Fitting a helical minibinder to an HrpB1 family protein

The chemical problem at this site was how to cover a broad, largely nonpolar helical surface while also satisfying the charges scattered around it. The target was an HrpB1 family type III secretion system apparatus protein from Burkholderiaceae, and the binder was a 72-residue design with two helices. Every structure and binding outcome here came from prediction, and none was measured.

Target sequence: MEPIQCSNRLLSGLLEVLMYATRSGQFDHAQNMLVAMRALRPNFRELDLVEGWLLVGRNQYADAARILRELCNGQRAESVVPFASAMMALCLNALGDPEWHIYANQVLARDEDPDSVAMVRTLMGVQEEMNAGTLDTSSPAHAAAESVDLSAYHSAHYFTRV

Starting binder: MEEEEERREARRFLISYVVLFRILMSILDVVVDDDESKRRKKKKMKKLFRRVMFQMQFYFFMFKLKKAIKKD

Computed backbone of the complex, before any changes:
Amino acid sequence: MEPIQCSNRLLSGLLEVLMYATRSGQFDHAQNMLVAMRALRPNFRELDLVEGWLLVGRNQYADAARILRELCNGQRAESVVPFASAMMALCLNALGDPEWHIYANQVLARDEDPDSVAMVRTLMGVQEEMNAGTLDTSSPAHAAAESVDLSAYHSAHYFTRV
Amino acid sequence: MEEEEERREARRFLISYVVLFRILMSILDVVVDDDESKRRKKKKMKKLFRRVMFQMQFYFFMFKLKKAIKKD
Repeated sequence: MEPIQCSNRLLSGLLEVLMYATRSGQFDHAQNMLVAMRALRPNFRELDLVEGWLLVGRNQYADAARILRELCNGQRAESVVPFASAMMALCLNALGDPEWHIYANQVLARDEDPDSVAMVRTLMGVQEEMNAGTLDTSSPAHAAAESVDLSAYHSAHYFTRV
Repeated sequence: MEEEEERREARRFLISYVVLFRILMSILDVVVDDDESKRRKKKKMKKLFRRVMFQMQFYFFMFKLKKAIKKD
């Protein structure tokens, strides 16, 4: 296990290349990086979430949901459960499957990861707006929209550096 | 602690982006008269929004992956 402990720099570097490839739409290269990372650490279950995400990048939401479902039960890696559940909710929402509510509510009820909670609250708010959103223009999100300042556009560049 | 500040800024951006998305969807309802064109543009905006949310979810997960890689 530790005798072939690869350099953490190497794994981190492969992850960065994987992220760059996905932003460039080069999913074959990203998949190759994932294969390499699995070879270097075969028991690193967090990479299963990366695989699900690559499927999302290819718009293969049903395939991604199948992989994510195994991660959501926590048996493989409990540390990824909030992220897997949030991503599952996004995938099922994209598919029009009402089961997305179950996974979203699980993330909120567990309240274990503020990033995943933020994502799920956002998804729920957007979906409510889309279903009958024009009926209630006084929603808190609408009020915040009217006060949004231009610095939000500056923050968009923040994510492209990751 | 720099990573925690970055994640907090990313969460704030997510809120701002969602608000912007809702504004744009409302504008489409008012500005575009043709029902077919309106539906097509809304579908395109939903697709873009979904892509951004998946990228942000993975962005949040990246901080955890980097920590997990170093944890040996």

At each step a script made one or two mutations in the template, meaning the best design so far, and the variant was compared with that template.

The first step was I69E, near the end of the binder's second helix. The isoleucine packed against target N8, L11 and F44, and its backbone hydrogen-bonded to target R41. For predicted binding, I69E was very harmful. No reliable pose emerged, probably because a charged carboxylate could not replace the close nonpolar fit of isoleucine.

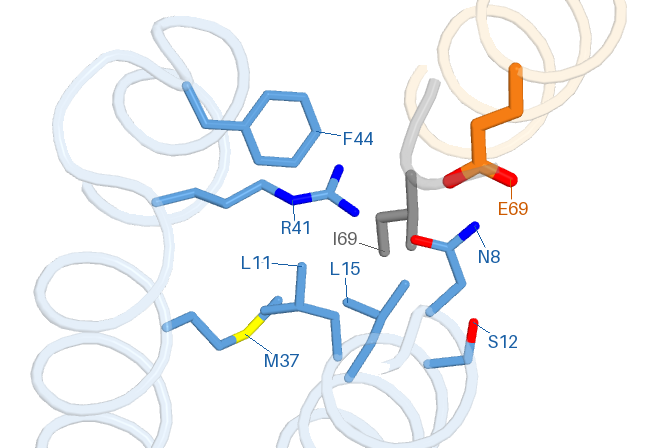
I69E, laid onto the earlier design's pose near target N8, L11, R41 and F44, with the old side chain gray, the new one orange and target residues blue. Only one of the repeated predictions is pictured each time, with dashes for its possible hydrogen bonds; only those that persist from model to model count as bonds in the text.

Next came E6W with M56Y. E6, in the first helix, rested on target Y158, while M56, in the second, touched target F159. After these mutations, the binder likely bound far more loosely, and it could not be placed with confidence. Either new ring might have crowded the interface, but their effects could not be separated.

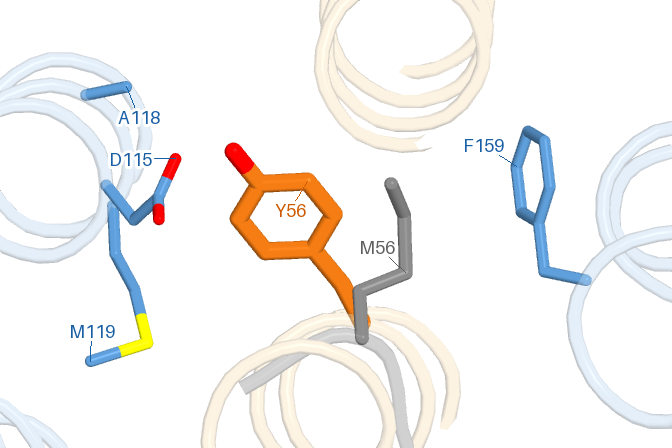
M56Y beside target M119 and F159.

R7K changed a first-helix arginine that formed a salt bridge with target D115. Predicted binding moved plainly downward, leaving no trustworthy pose. Lysine kept the charge, so the bridge may have depended on arginine's longer reach and its flat, multiply hydrogen-bonding head.

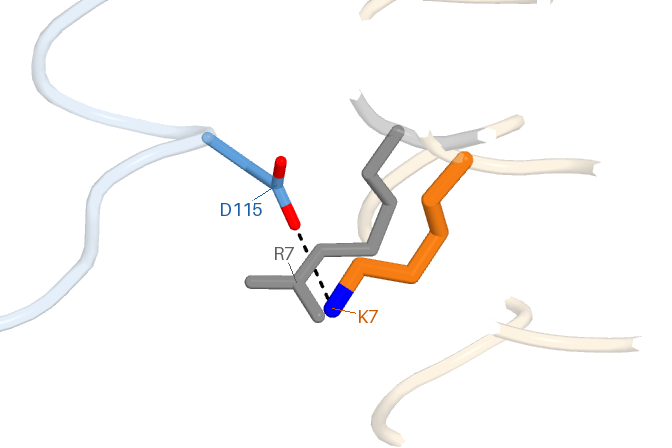
R7K beside target D115.

D35E and K66R were made together in the second helix. D35 had no steady target contact, and K66 paired with target E16. The predicted affinity was plainly higher, and this variant became the template. R66 kept the salt bridge, E35 stayed out of contact, and binder R51 gained a hydrogen bond to target N59. Arginine may have engaged the carboxylate better, or glutamate may have steadied the helix; neither was tested alone.

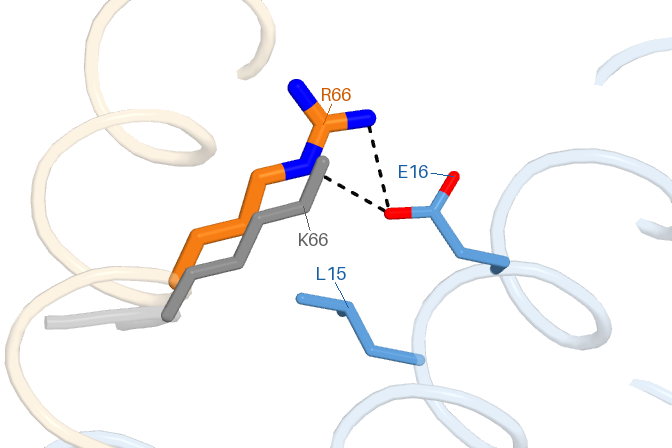
K66R beside target L15 and E16.

The following step combined L14I with F54A. L14, in the first helix, packed on target A118 and M119, and F54, in the second, lay among target V56, Y61, M87, L90 and C91. The pair was very damaging to modelled binding, and no convincing complex formed. Removing the ring could have left a cavity, although the altered branching at 14 might also have contributed.

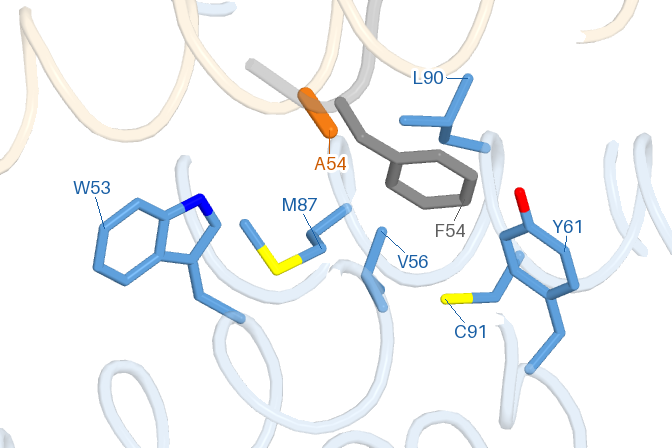
F54A among target V56, Y61, M87, L90 and C91.

L14A then shortened that same leucine, the one against target A118 and M119, on its own. The binder was expected to bind much more loosely and had no dependable pose. A methyl group presumably fell short of the surface that leucine had covered.

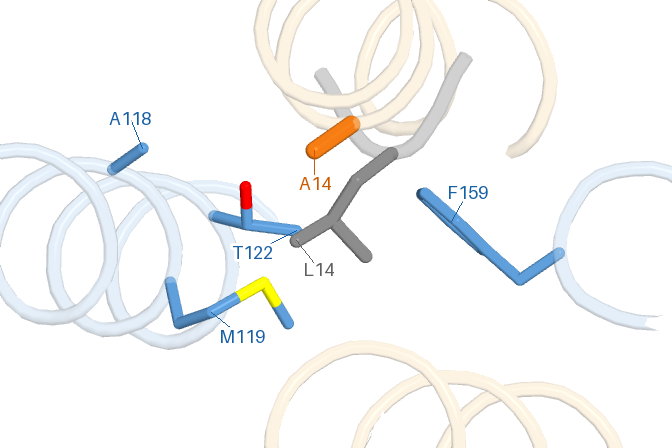
L14A beside target A118, M119 and T122.

E6D was paired with F49Y. In this template E6 made no steady target contact, whereas F49, in the second helix, packed on target T122 and V126. The direction of predicted binding was sharply downward, with no settled placement. An added hydroxyl might have suited that contact poorly, but aspartate is also a weaker helix former, and the cause remained open.

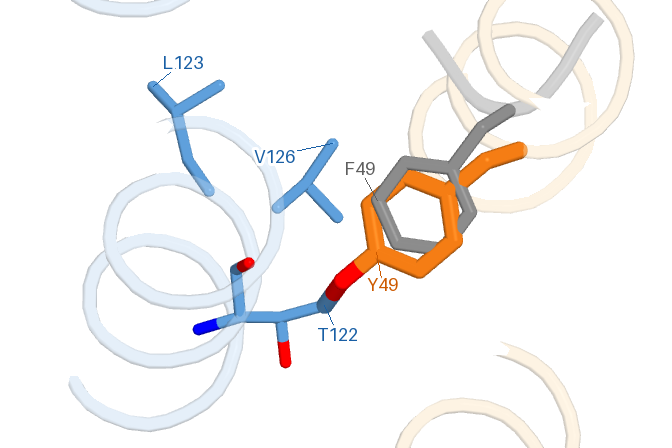
F49Y beside target T122, L123 and V126.

F49Q replaced the ring against target T122 and V126 with an amide. The computed affinity was much lower, and again the pose was unreliable. Read with the previous step, this suggested that the position preferred a wholly nonpolar side chain.

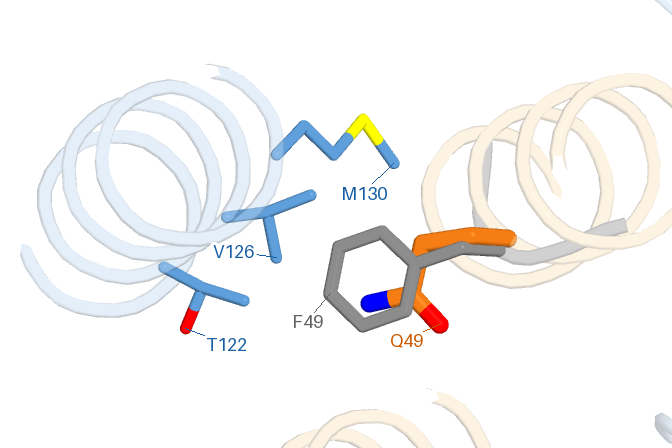
F49Q beside target T122, V126 and M130.

E6Y put an aromatic ring in place of the glutamate that lacked a steady partner. For predicted binding it was about neutral, and the template was retained. Y6 packed on target R161 and the pose shifted, bringing binder A10 onto target F159 and binder V18 onto target G125, while binder R51 lost its bond to target N59. The gains and the loss may have roughly cancelled.

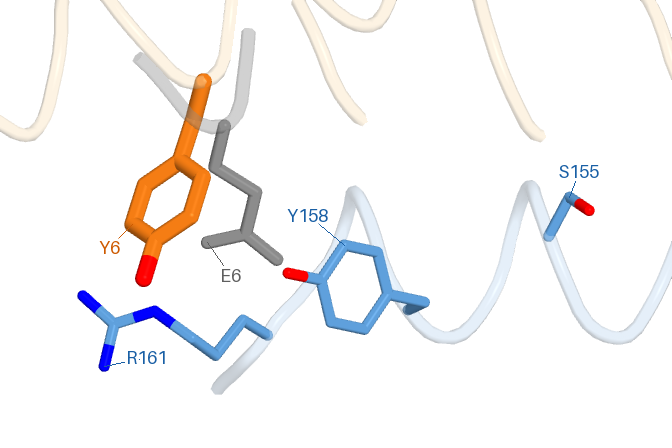
E6Y near target S155, Y158 and R161.

I69Y returned to the isoleucine that now packed on target N8, L11, L15 and F44, with backbone hydrogen bonds to target N8 and R41. After this mutation, the binder likely bound far more weakly. Its placement was uncertain, perhaps because a long, flat ring could not occupy a niche suited to a compact side chain.

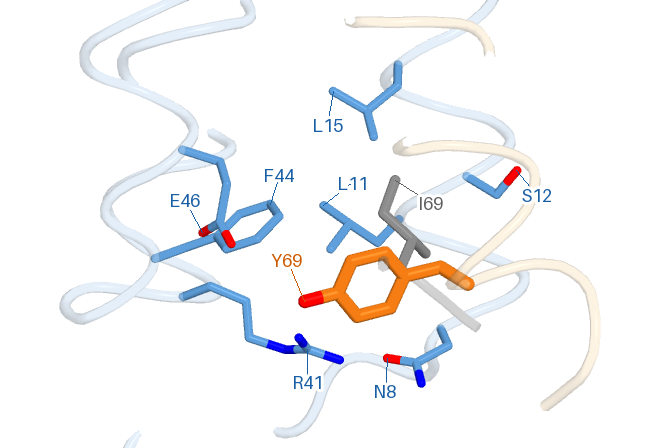
I69Y among target N8, L11, L15, R41 and F44.

M56K altered the methionine lying between target M119 and F159. Modelled binding fell steeply, and no credible pose remained. Lysine is similarly long and flexible, so the likely difficulty was its charged tip between two nonpolar neighbors.

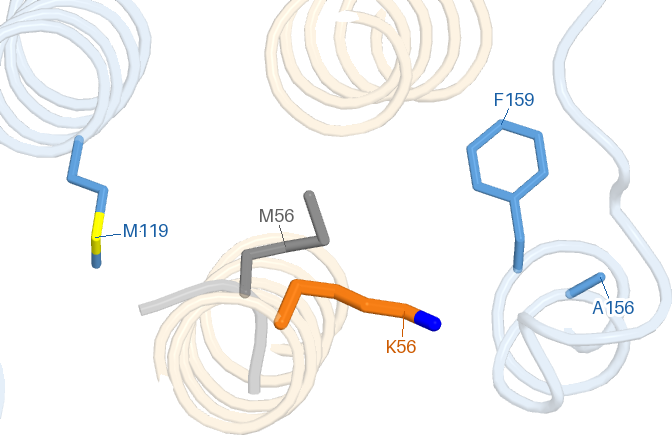
M56K beside target M119, A156 and F159.

L14V tried a smaller, branched residue in place of the leucine on target A118 and M119. The predicted affinity was plainly lower. V14 touched target M119 and T122 but no longer A118, suggesting that valine preserved only part of leucine's fit.

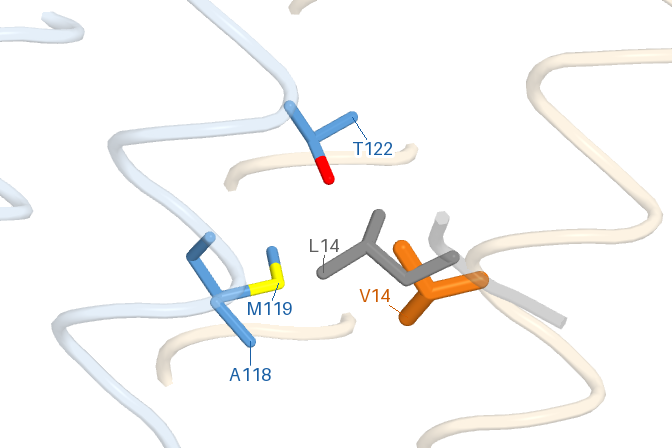
L14V beside target A118, M119 and T122.

L14H offered target A118 and M119 a polar ring in place of the leucine. This was plainly harmful to computed binding. H14 packed on target M119 and hydrogen-bonded to target T122, but the pose shifted, separating binder R11 from target A118 and binder F60 from target M119. The new bond apparently did not repay the lost packing.

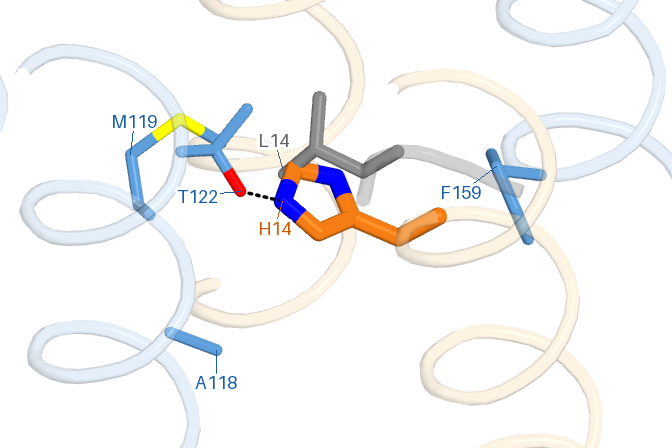
H14 from the L14H mutation near target A118, M119, T122 and F159.

I69L exchanged the isoleucine against target N8, L11, L15 and F44 for its isomer. The binder was predicted to bind far more loosely, without a secure pose. Size and hydrophobicity had hardly changed, so the position of the branch may have mattered, though the contacts did not explain so large an effect.

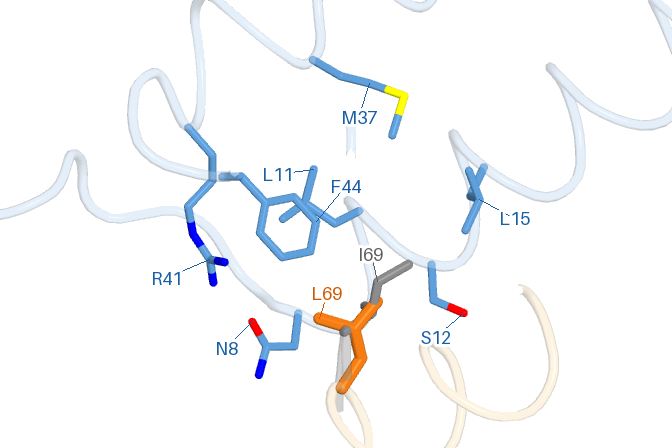
I69L among target N8, L11, L15 and F44.

F54W enlarged the ring seated among target V56, Y61, M87, L90 and C91. Predicted binding moved strongly upward, and the variant became the template. W54 packed on a largely different set of target residues, T22, F27, W53, V56 and G57, and hydrogen-bonded to W53 through both its backbone and its side chain. Binder V18 gained target G125, and binder F49 gained target L123. Hydrogen bonds from binder R50, R51 and Q57 to target N93, N59 and the F83 backbone, respectively, were lost. The indole's broad face and its NH donor probably outweighed those losses.

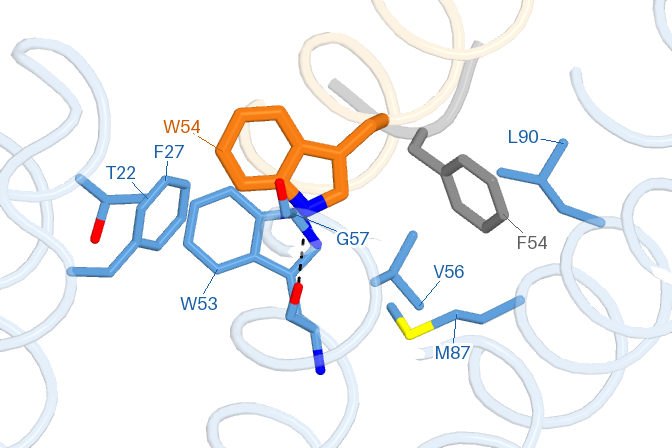
F54W among target T22, F27, W53, V56 and G57.

R11E reversed the charge of a first-helix arginine that packed on target P114, D115 and A118 and formed a salt bridge with D115. The expected affinity was much lower, and the complex could not be modelled reliably. An attraction to the aspartate had presumably become a repulsion.

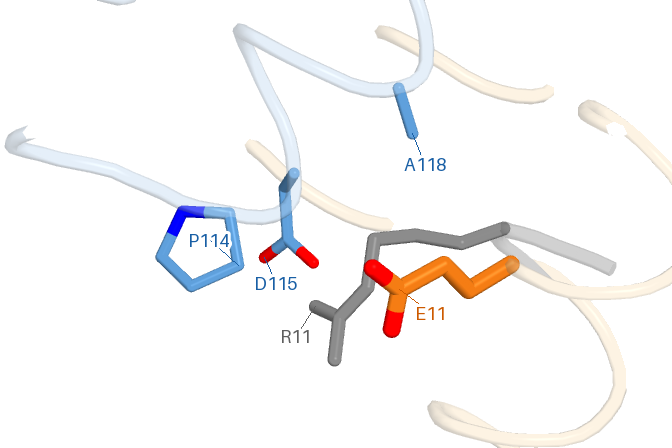
R11E beside target P114, D115 and A118.

M62L changed a second-helix methionine that touched target M19. It made little difference to predicted binding and was not carried forward. L62 packed on target L15 as well as M19, so this spot seemed to accept either medium-sized nonpolar residue.

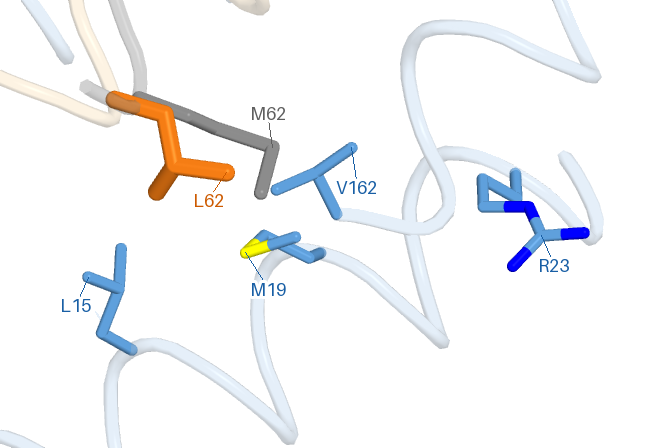
M62L beside target L15 and M19.

F58M replaced a second-helix ring that rested on target M19 and W53. After F58M, the binder likely bound plainly tighter, and this became the template. M58 kept both contacts and added target V50, while binder E9 came onto target F159. A flexible thioether may have followed this surface more closely than a rigid ring.

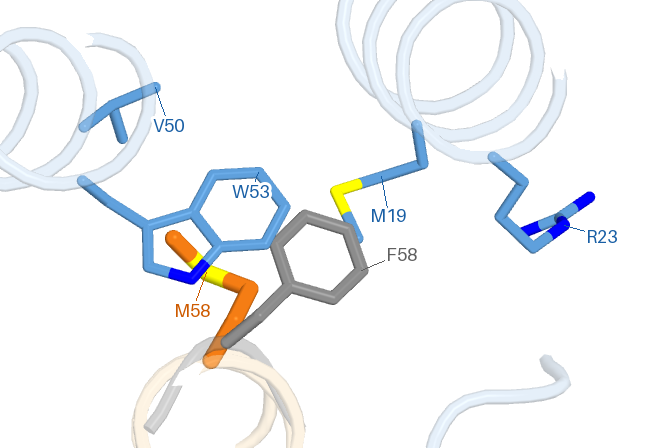
F58M beside target M19, V50 and W53.

K47R was combined with M58Y. K47, in the second helix, had no steady partner, and M58 packed on target M19, V50 and W53. Computed binding dropped sharply. R47 made no steady contact either, while Y58 kept target M19 and W53 but traded V50 for R23. The pose shifted: binder L65 gained target V50, but binder F61 lost target E46 and V80, and binder E9 left target F159. The bulky tyrosine was the likelier cause, although it was not tested alone.

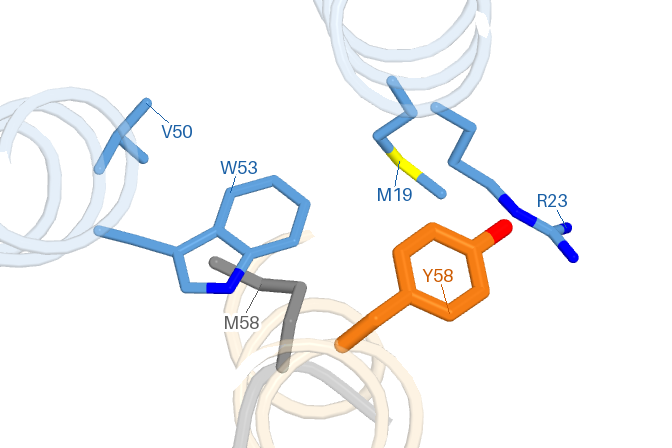
M58Y beside target M19, R23, V50 and W53.

The best design overall carried D35E, F54W, F58M and K66R. It was predicted to bind far better than the starting design, with a confidently modelled interface.

Final binder: MEEEEERREARRFLISYVVLFRILMSILDVVVDDEESKRRKKKKMKKLFRRVMWQMQMYFFMFKLRKAIKKD

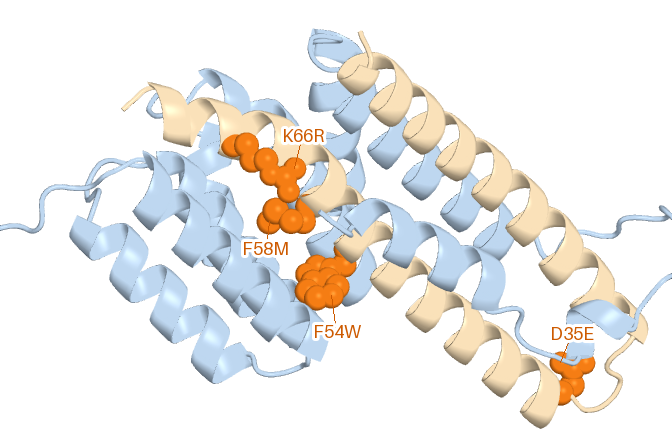
The whole final complex, with the target pale blue, the binder pale orange and the side chains that differ from the start as orange spheres.

Taken together, the predictions favored a closely fitted nonpolar core. At its center, binder position 54 did best as tryptophan, packing against target T22, F27 and W53 and bonding to the W53 backbone, while 58 did best as a flexible methionine against target M19, V50 and W53. Around these, the models favored leucine at 14 against target A118 and M119, phenylalanine at 49 against target T122 and V126, methionine at 56, and specifically isoleucine at 69 against target L11 and F44. Binder M53, F60, F61 and L65 also packed into the interface but were never varied. Position 62 accepted methionine or leucine, and position 6 tolerated tyrosine.

At the edges, the predictions favored arginines facing the target's acids: binder R7 and R11 toward target D115 and, on less direct evidence, binder R66 toward target E16. They argued against reversing the charge at 11, shrinking the side chain at 14, placing polar or charged groups at 14, 49, 56 or 69, and probably putting tyrosine at 58. Even swaps as conservative as R7K and I69L lowered predicted binding, so this target appeared to want the right shape as much as the right chemistry.